A minibinder against a CBS domain containing protein, one edit at a time

The target is a CBS domain containing protein from Eubacteriales; the sequence shown may be only one domain of it.

Target sequence: MKAKDIMTPNVITVSKSDSVEKAIKLLLEHNITGLPVVDEANHVIGIITEGDLMYRGGEIKPPRYLAIFDSYIFIDNPSKFEKQLKKMTGMFVEDVMTTPVIVIEAEQSVPDAANLMTKHKVNRLPVIEEGKLVGIISRRDIIKSYASMA

Starting binder sequence: SRKKRVLDEVIRLLKTSEKEFDKYIDKLIKEGFAKKYITKNGVTVTVIMMKDDETGEDFMITIVIDKDGKNFENEEDLNFYANLAAMKFLLENQ

The two are predicted to dock like this:
């Protein structure tokens, strides 16, 4: 089983010149934790993640929550976010993105994907073919692939 | 305090009636105190922001509803998503 067999092929991306605000909106809208950054030729030049937005030079900490059935309640003071937002206002994706980006070739194995995620401590891998982005693999995609093999 | 009253009402409605919870949130949205975000995979996030009447300070309540129970791999992803929604709310209100 290969990376191309388990990847999500319709990848949500941003360009390096997009605003951080746009990246935040896309991450929320699609319930995802990482966006590949691509150039005009669809080459992967970086990735923007939760760590880049919340934790790079910032003081935002995970809140405690109350769980009620399928619901989670978080209580915050807006000032928790204002410092990070002021810091990021007017920034572009290229200012905060992670480089170099760890990628996997479409023809590489699923175990190779798992090893790369563990070795580099990343939760998502852009999948490339002939230098261009063709998909993305999450940790969940790998777990599901193992369940289907059982 | 307003913070406590709003929190208590949210908790009560989440425990008793989805329909009445939705009506309460719709009221807060109409009054300009809340926004709701629904992802393509059906996670619902509501952000409430109001000024507390006792302290004069703003408070924010974020409510994430994952009915399928499988949209978050771990607590870190859930916490990030809640923080992201709070940040998006603040960006939209600048």
């Amino acid at each position: 089983m290969k990376a191309k067999d388990i990847m999500t092929p319709n990848v949500i991306t941003v360009s390096k010149s997009d605003s951080v605000e746009k990246a935040i909106k896309l991450l929320l809208e699609h319930n995802i934790t990482g966006l590949p950054v691509v150039d005009e030729a669809n080459h992967v030049i970086g990735i923007i993640t939760e760590g880049d937005l919340m934790y790079r030079g910032g003081e935002i900490k995970p809140p405690r929550y109350l769980a009620i059935f399928d619901s989670y309640i978080f209580i915050d003071n807006p000032s928790k976010f204002e410092k990070q937002l002021k810091k990021m206002t007017g920034m572009f994706v290229e200012d905060v993105m992670t480089t170099p980006v760890i990628v996997i070739e479409a023809e590489q194995s699923v175990p190779d994907a798992a090893n790369l995620m563990t070795k580099h401590k990343v939760n998502r891998l852009p999948v490339i073919e002939e230098g261009k982005l063709v998909g993305i693999i999450s940790r969940r995609d790998i777990i599901k692939s193992y369940a289907s093999m059982a | 305090s307003r913070k406590k009253r709003v929190l208590d009402e949210v908790i009560r409605l989440l425990k008793t009636s989805e329909k009445e919870f939705d009506k309460y949130i719709d009221k807060l949205i109409k009054e300009g105190f809340a926004k709701k975000y629904i992802t393509k995979n059906g996670v619902t996030v509501t952000v409430i922001m109001m000024k507390d009447d006792e302290t004069g300070e703003d408070f924010m309540i974020t409510i994430v509803i994952d009915k399928d129970g499988k949209n978050f791999e771990n607590e870190e992803d859930l916490n990030f998503y809640a923080n992201l929604a709070a940040m998006k709310f603040l960006l939209e209100n600048q």

Every structure described here is a computed model, and every verdict on binding comes from a predicted score of the interface, not from a measurement.

The first mutant carried M49I, with the starting binder as the current lead. Met49 lies on the binder's second strand, where its side chain packed against the target's Pro78. On this prediction, M49I would make binding no different, so the lead stayed as it was. Ile49 still packed on Pro78. Both side chains are nonpolar and similar in size, which probably explains why the swap mattered so little. Elsewhere, binder Glu73 lost a hydrogen bond to the backbone of target Arg140, with no visible penalty overall.

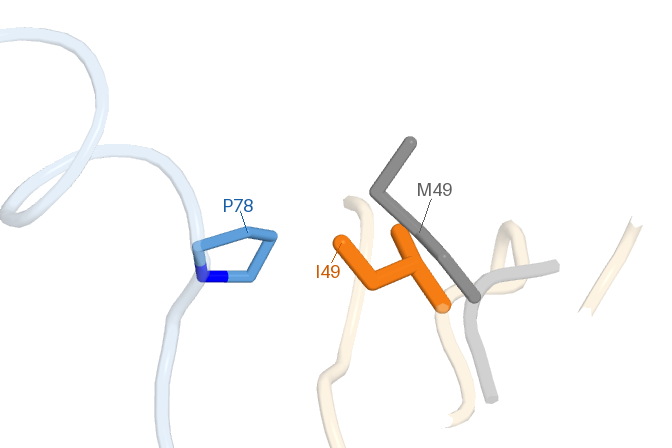
Close-up of M49I beside the target's Pro78, with the old side chain in gray, the new one in orange and the target's residues in blue. Here and below, any dashes link polar atoms that lie close in one sampled model; the text follows the consensus of the predictions, so the two can differ.

The next mutant combined two edits, E73D + N83E. In the current lead, Glu73 sat in a loop of the binder, packing on target Arg140 and hydrogen-bonding to its backbone. Asn83, on the binder's third helix, packed on target Met54 and Phe81 and hydrogen-bonded to Lys80. The E73D + N83E variant was predicted to engage the target more strongly than the current lead did, and both edits were carried forward. Asp73 now formed a salt bridge with Arg140, while Glu83 formed salt bridges with Arg56 and Lys80 and kept its packing on Met54 and Phe81. Placing acids beside basic target residues likely helped, even though Glu83 also lies near the target's acidic Glu50. The pair was modelled together, so this result cannot say which edit did more.

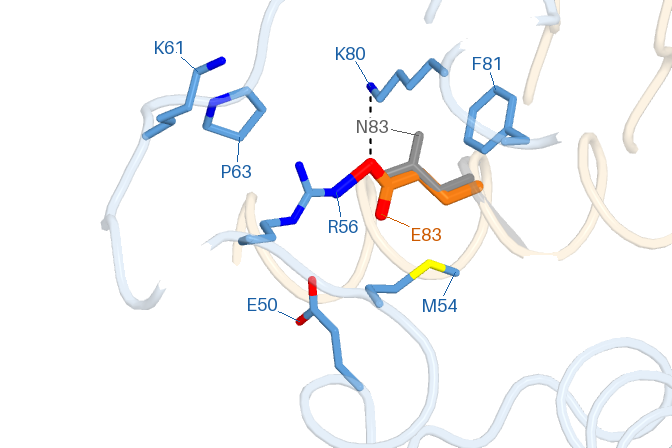
Close-up of N83E, with target residues Glu50, Met54, Arg56, Lys80 and Phe81 among those drawn.

A82L came next, built on that new lead. Ala82 is on the third helix, and its small side chain rested on target Phe74. If A82L were made, the binder was predicted to bind the target far worse, so alanine was kept. Leu82 still packed on Phe74, so the listed contact does not explain the drop. The likeliest reading is size: leucine is much bulkier than alanine, and there may be no room for it here.

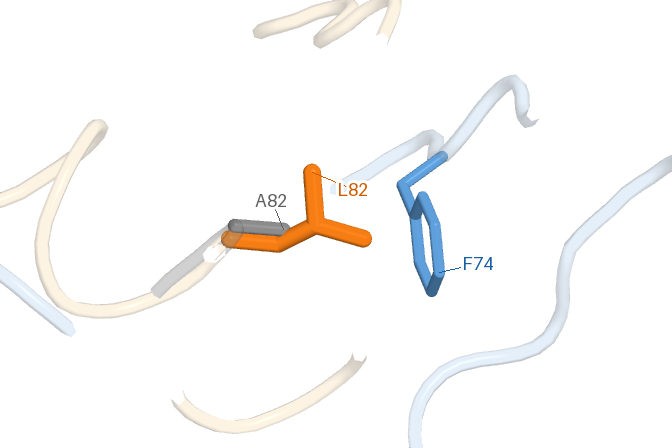
Close-up of A82L beside the target's Phe74.

The following mutant carried M60E + D77K. Met60, on the binder's third strand, packed on target Pro78 and Phe81, while its backbone paired with that of Asp76. Asp77, on the third helix, packed on target Thr33. The binder bearing M60E + D77K was predicted to stick to the target far worse than the current lead, and neither edit was kept. The model could not place either new side chain with confidence, so there are no reliable new contacts to describe. A plausible cause is that Glu60 puts a negative charge where a nonpolar side chain had been, close to the target's Asp76. The share owed to Lys77 remains unknown.

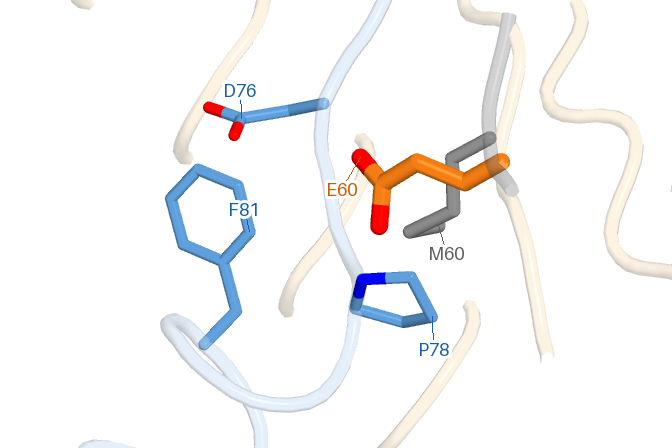
Close-up of M60E, with target residues Asp76, Pro78 and Phe81.

D66P changed a loop residue of the binder whose backbone hydrogen-bonded with the backbone of target Asp70. On this prediction, D66P would make binding weaker, and the lead was unchanged. Pro66 packed on target Tyr72 instead, but the backbone pairing with Asp70 was gone. Proline's ring leaves its backbone less able to hydrogen-bond, which probably accounts for the loss.

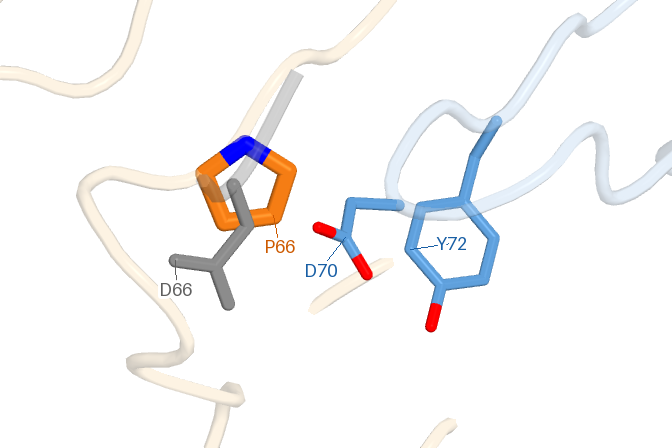
Close-up of D66P, with target residues Asp70 and Tyr72.

Another double mutant was L14V + K67I. Leu14, on the binder's first helix, packed on target Ser71 and Ile73; Lys67, in a loop, only grazed Asp70. The L14V + K67I variant was predicted to engage the target about as strongly as the current lead did, so neither edit was adopted. Val14 packed on Ile68 and Ser71, Ile67 touched Asp70 as lightly as lysine had, and binder Ile63 picked up a contact with Ile73. Valine is smaller than leucine but still nonpolar, which may be why the first helix tolerated it, though two edits made together could also mask opposing effects.

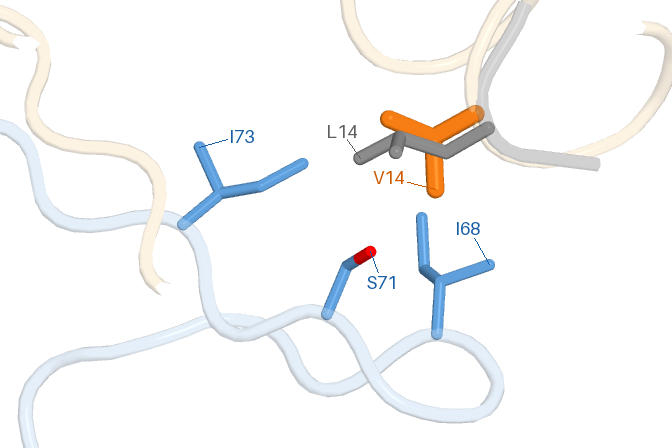
Close-up of L14V, with target residues Ile68, Ser71 and Ile73.

E76G replaced an acid on the third helix with the smallest residue of all. Glu76 made only slight contact with target Glu50 and Pro63. If E76G were made, the binder was predicted to bind the target better, and the edit joined the lead. Gly76 kept no more than a faint contact with Glu50, so the gain did not come from new contacts. Removing a negative charge near the target's own acid is one possible reason. Glycine usually makes a helix more flexible, a cost to bear in mind when reading this prediction.

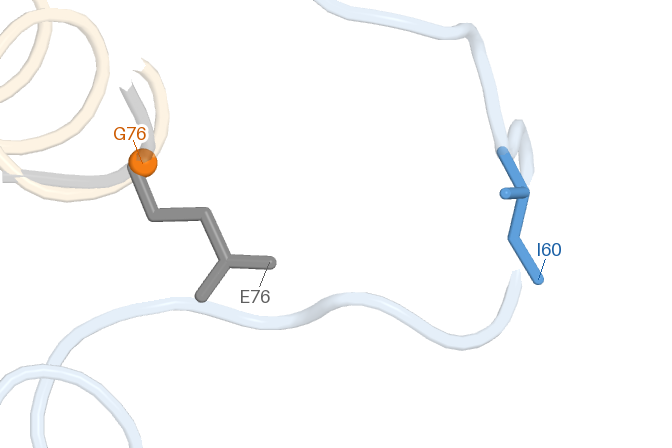
Close-up of E76G, with the target's Ile60 drawn.

The next mutant paired D58Q + K70R. Asp58, on the third strand, packed on target Pro78, and the backbone of Lys70, in a loop, hydrogen-bonded to Arg140. The binder bearing D58Q + K70R was predicted to stick to the target about as well as the current lead, so the lead did not change. Gln58 still packed on Pro78, while Arg70 held no steady contact with the target. Since position 58 kept its contact without its charge, that charge probably matters little there. The lost bond at position 70 had no visible cost within this pair.

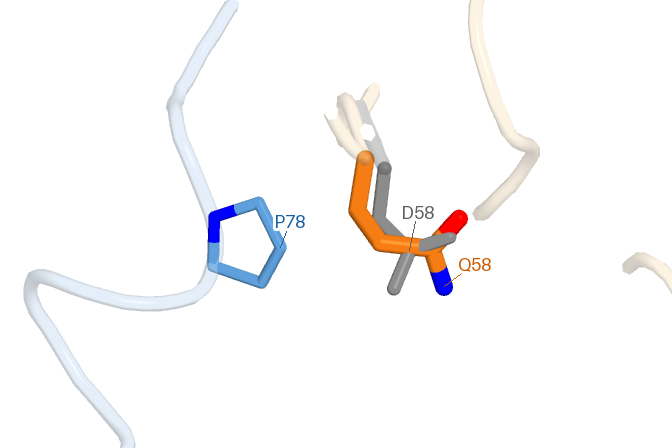
Close-up of D58Q beside the target's Pro78.

E83M returned to a position already changed in the lead. Glu83 packed on target Met54 and Phe81 and held salt bridges with Arg56 and Lys80, with Glu50 also nearby. On this prediction, E83M would make binding weaker, and glutamate stayed. Met83 packed on Met54, Ile60, Pro63 and Phe81, touching more nonpolar residues than before. The likely reason for the decline is that methionine has no charge with which to answer Arg56 and Lys80.

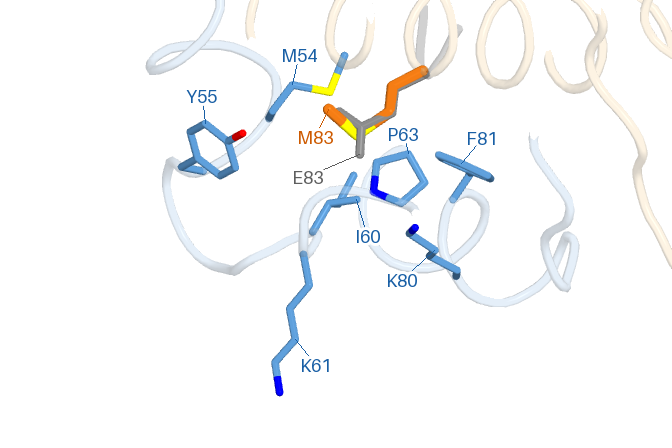
Close-up of E83M, with target residues Met54, Ile60, Pro63, Lys80 and Phe81 among those drawn.

F80K tested an aromatic position on the third helix. Phe80 packed on target Thr33, Glu50 and Met54. The F80K variant was predicted to engage the target less strongly than the current lead did, so phenylalanine was retained. Lys80 of the binder still packed on Glu50 and Met54 but lost Thr33, and the neighboring Glu83 lost its salt bridge with Arg56. A charged, flexible chain is probably a poorer partner for Met54 than an aromatic ring, even with an acid close by.

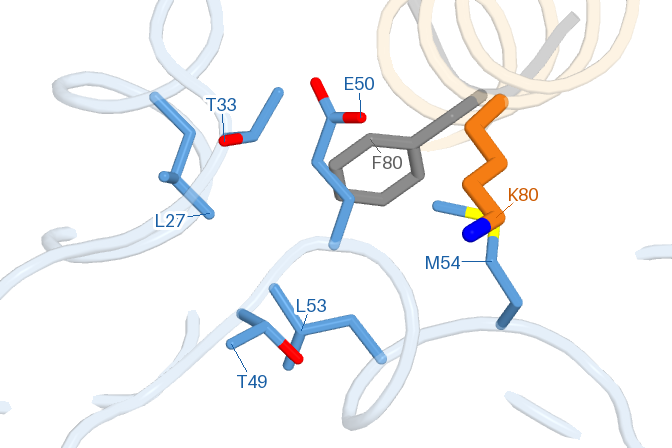
Close-up of F80K, with target residues Thr33, Glu50 and Met54 among those drawn.

Y81L changed the next residue along the same helix. Tyr81 packed on target Leu28 and Asn31, and its side chain hydrogen-bonded to the backbone of Leu28. If Y81L were made, the binder was predicted to bind the target far better, and the edit was carried forward. Leu81 packed on the same two residues without the hydrogen bond. A compact, nonpolar side chain may simply suit Leu28 better than a large one with a polar hydroxyl, though the contacts alone do not account for so large a gain.

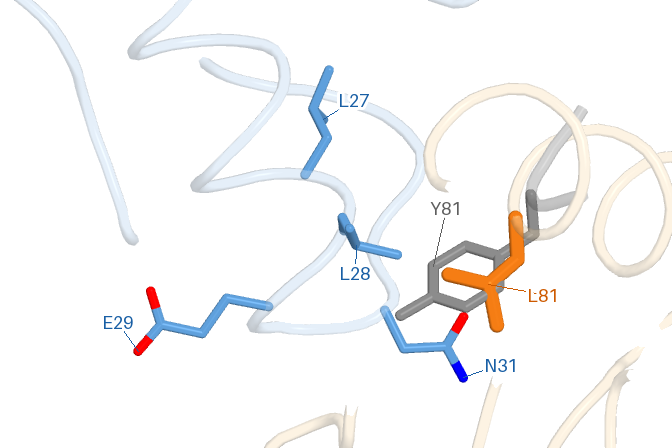
Close-up of Y81L, with target residues Leu28 and Asn31 among those drawn.

K67N revisited the loop residue that lightly touched target Asp70. The binder bearing K67N was predicted to stick to the target about as well as the current lead, and lysine stayed. Asn67 made the same glancing contact, and binder Phe80 gained one with Leu27. A side chain that hardly meets the target has little to lose, which fits the flat result.

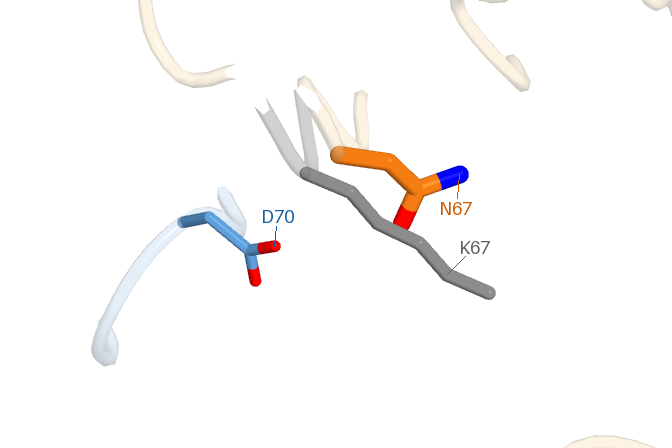
Close-up of K67N beside the target's Asp70.

L84V + M87V trimmed two nonpolar residues of the third helix. Leu84 packed on target Ile24, Leu27, Leu28 and Met54; Met87 packed on Met54, Phe81 and Leu85. On this prediction, L84V + M87V would make binding weaker, and both were left out. Val84 kept only Ile24 and Leu28, while Val87 kept Phe81 and touched Met88. Neither valine reached Met54. Shorter side chains probably fill this nonpolar surface less well, but the mutant does not show which position mattered more.

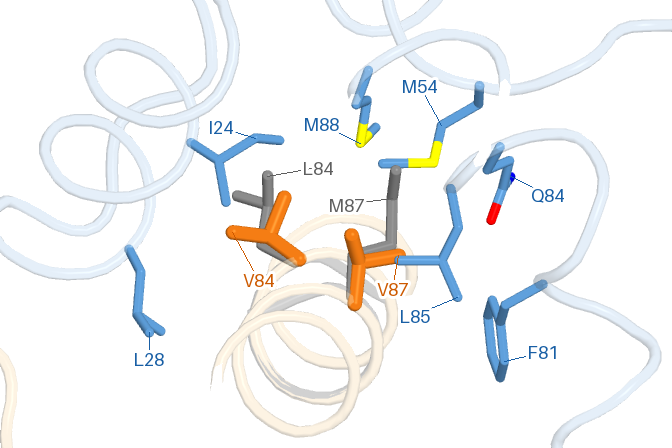
Close-up of L84V and M87V, with target residues Ile24, Leu28, Met54, Phe81, Leu85 and Met88 among those drawn.

N41D altered a loop residue that packed on target Asn31. The N41D variant was predicted to engage the target about as strongly as the current lead did, so asparagine remained. Asp41 kept the packing and added a hydrogen bond to Asn31, while binder Asn79 lost its contact with Phe74. The two side chains are nearly the same size, and the target's Asn31 is uncharged, so the new charge had no opposite partner there.

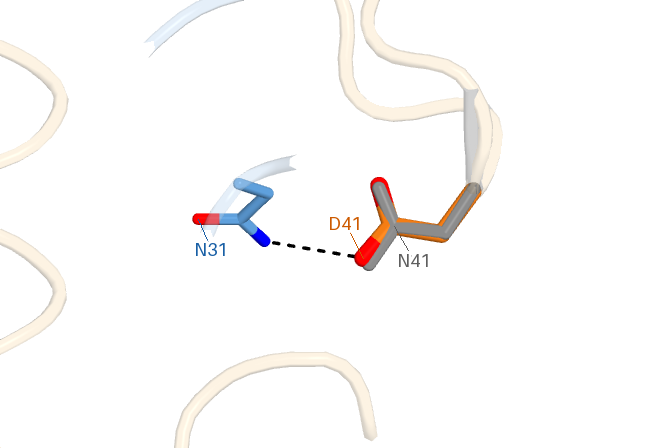
Close-up of N41D beside the target's Asn31.

T39K placed a long, charged side chain on the binder's first strand, where Thr39 had packed on target Asn31. If T39K were made, the binder was predicted to bind the target far worse, and threonine was kept. The side chain of Lys39 hydrogen-bonded to the backbone of Leu28 and packed on Leu28 and Glu29. Meanwhile, neighboring Lys40 lost its backbone pairing, packing and salt bridge with Glu29. The larger side chain probably displaced a neighbor that was already well placed.

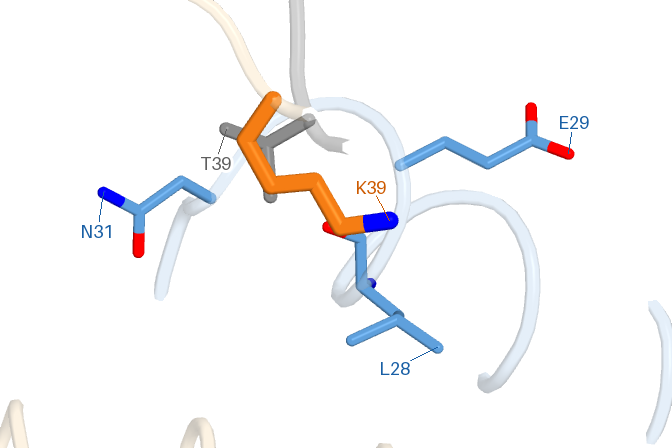
Close-up of T39K, with target residues Leu28, Glu29 and Asn31.

The best design by these predictions carries E73D, N83E, E76G and Y81L, and its predicted binding is far better than that of the starting binder.

Final binder sequence: SRKKRVLDEVIRLLKTSEKEFDKYIDKLIKEGFAKKYITKNGVTVTVIMMKDDETGEDFMITIVIDKDGKNFDNEGDLNFLAELAAMKFLLENQ

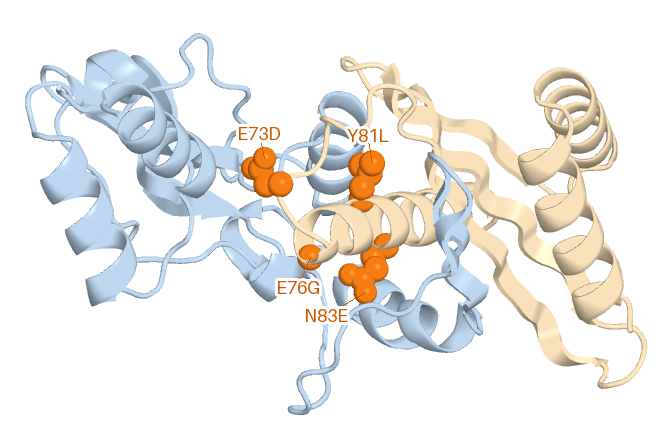
The whole final complex, with the target in pale blue, the binder in pale orange and the side chains that differ from the start as orange spheres.

Taken together, the predictions favor a third helix that presents a mostly nonpolar face to this target. They favor leucine at 81 against Leu28 and Asn31, and phenylalanine rather than lysine at 80 near Met54. Leucine at 84 and methionine at 87 were favored over valines, though only as a pair. Position 82 seems to need something small, since leucine there was costly. Charge appears to pay where the target offers a partner: glutamate at 83 faces Arg56 and Lys80, and aspartate at 73 faces Arg140, although the latter was never modelled alone. Near the target's Glu50, glycine at 76 was favored over glutamate.

Along the binder's strands and loops, the predictions favor keeping the backbone pairings with Glu29 and Asp70. That argues against proline at 66 and against lysine at 39, beside Lys40. Methionine at 60 looks worth keeping next to Pro78 and Phe81, but its replacement was modelled only together with D77K. Positions 41, 49 and 67 accepted the changes tried with little predicted effect, as did 14, 58 and 70 within their pairs. What to avoid, on this evidence, is extra bulk at 82, loss of the acid at 83, and any new contact bought by disturbing a neighbor that already holds the target.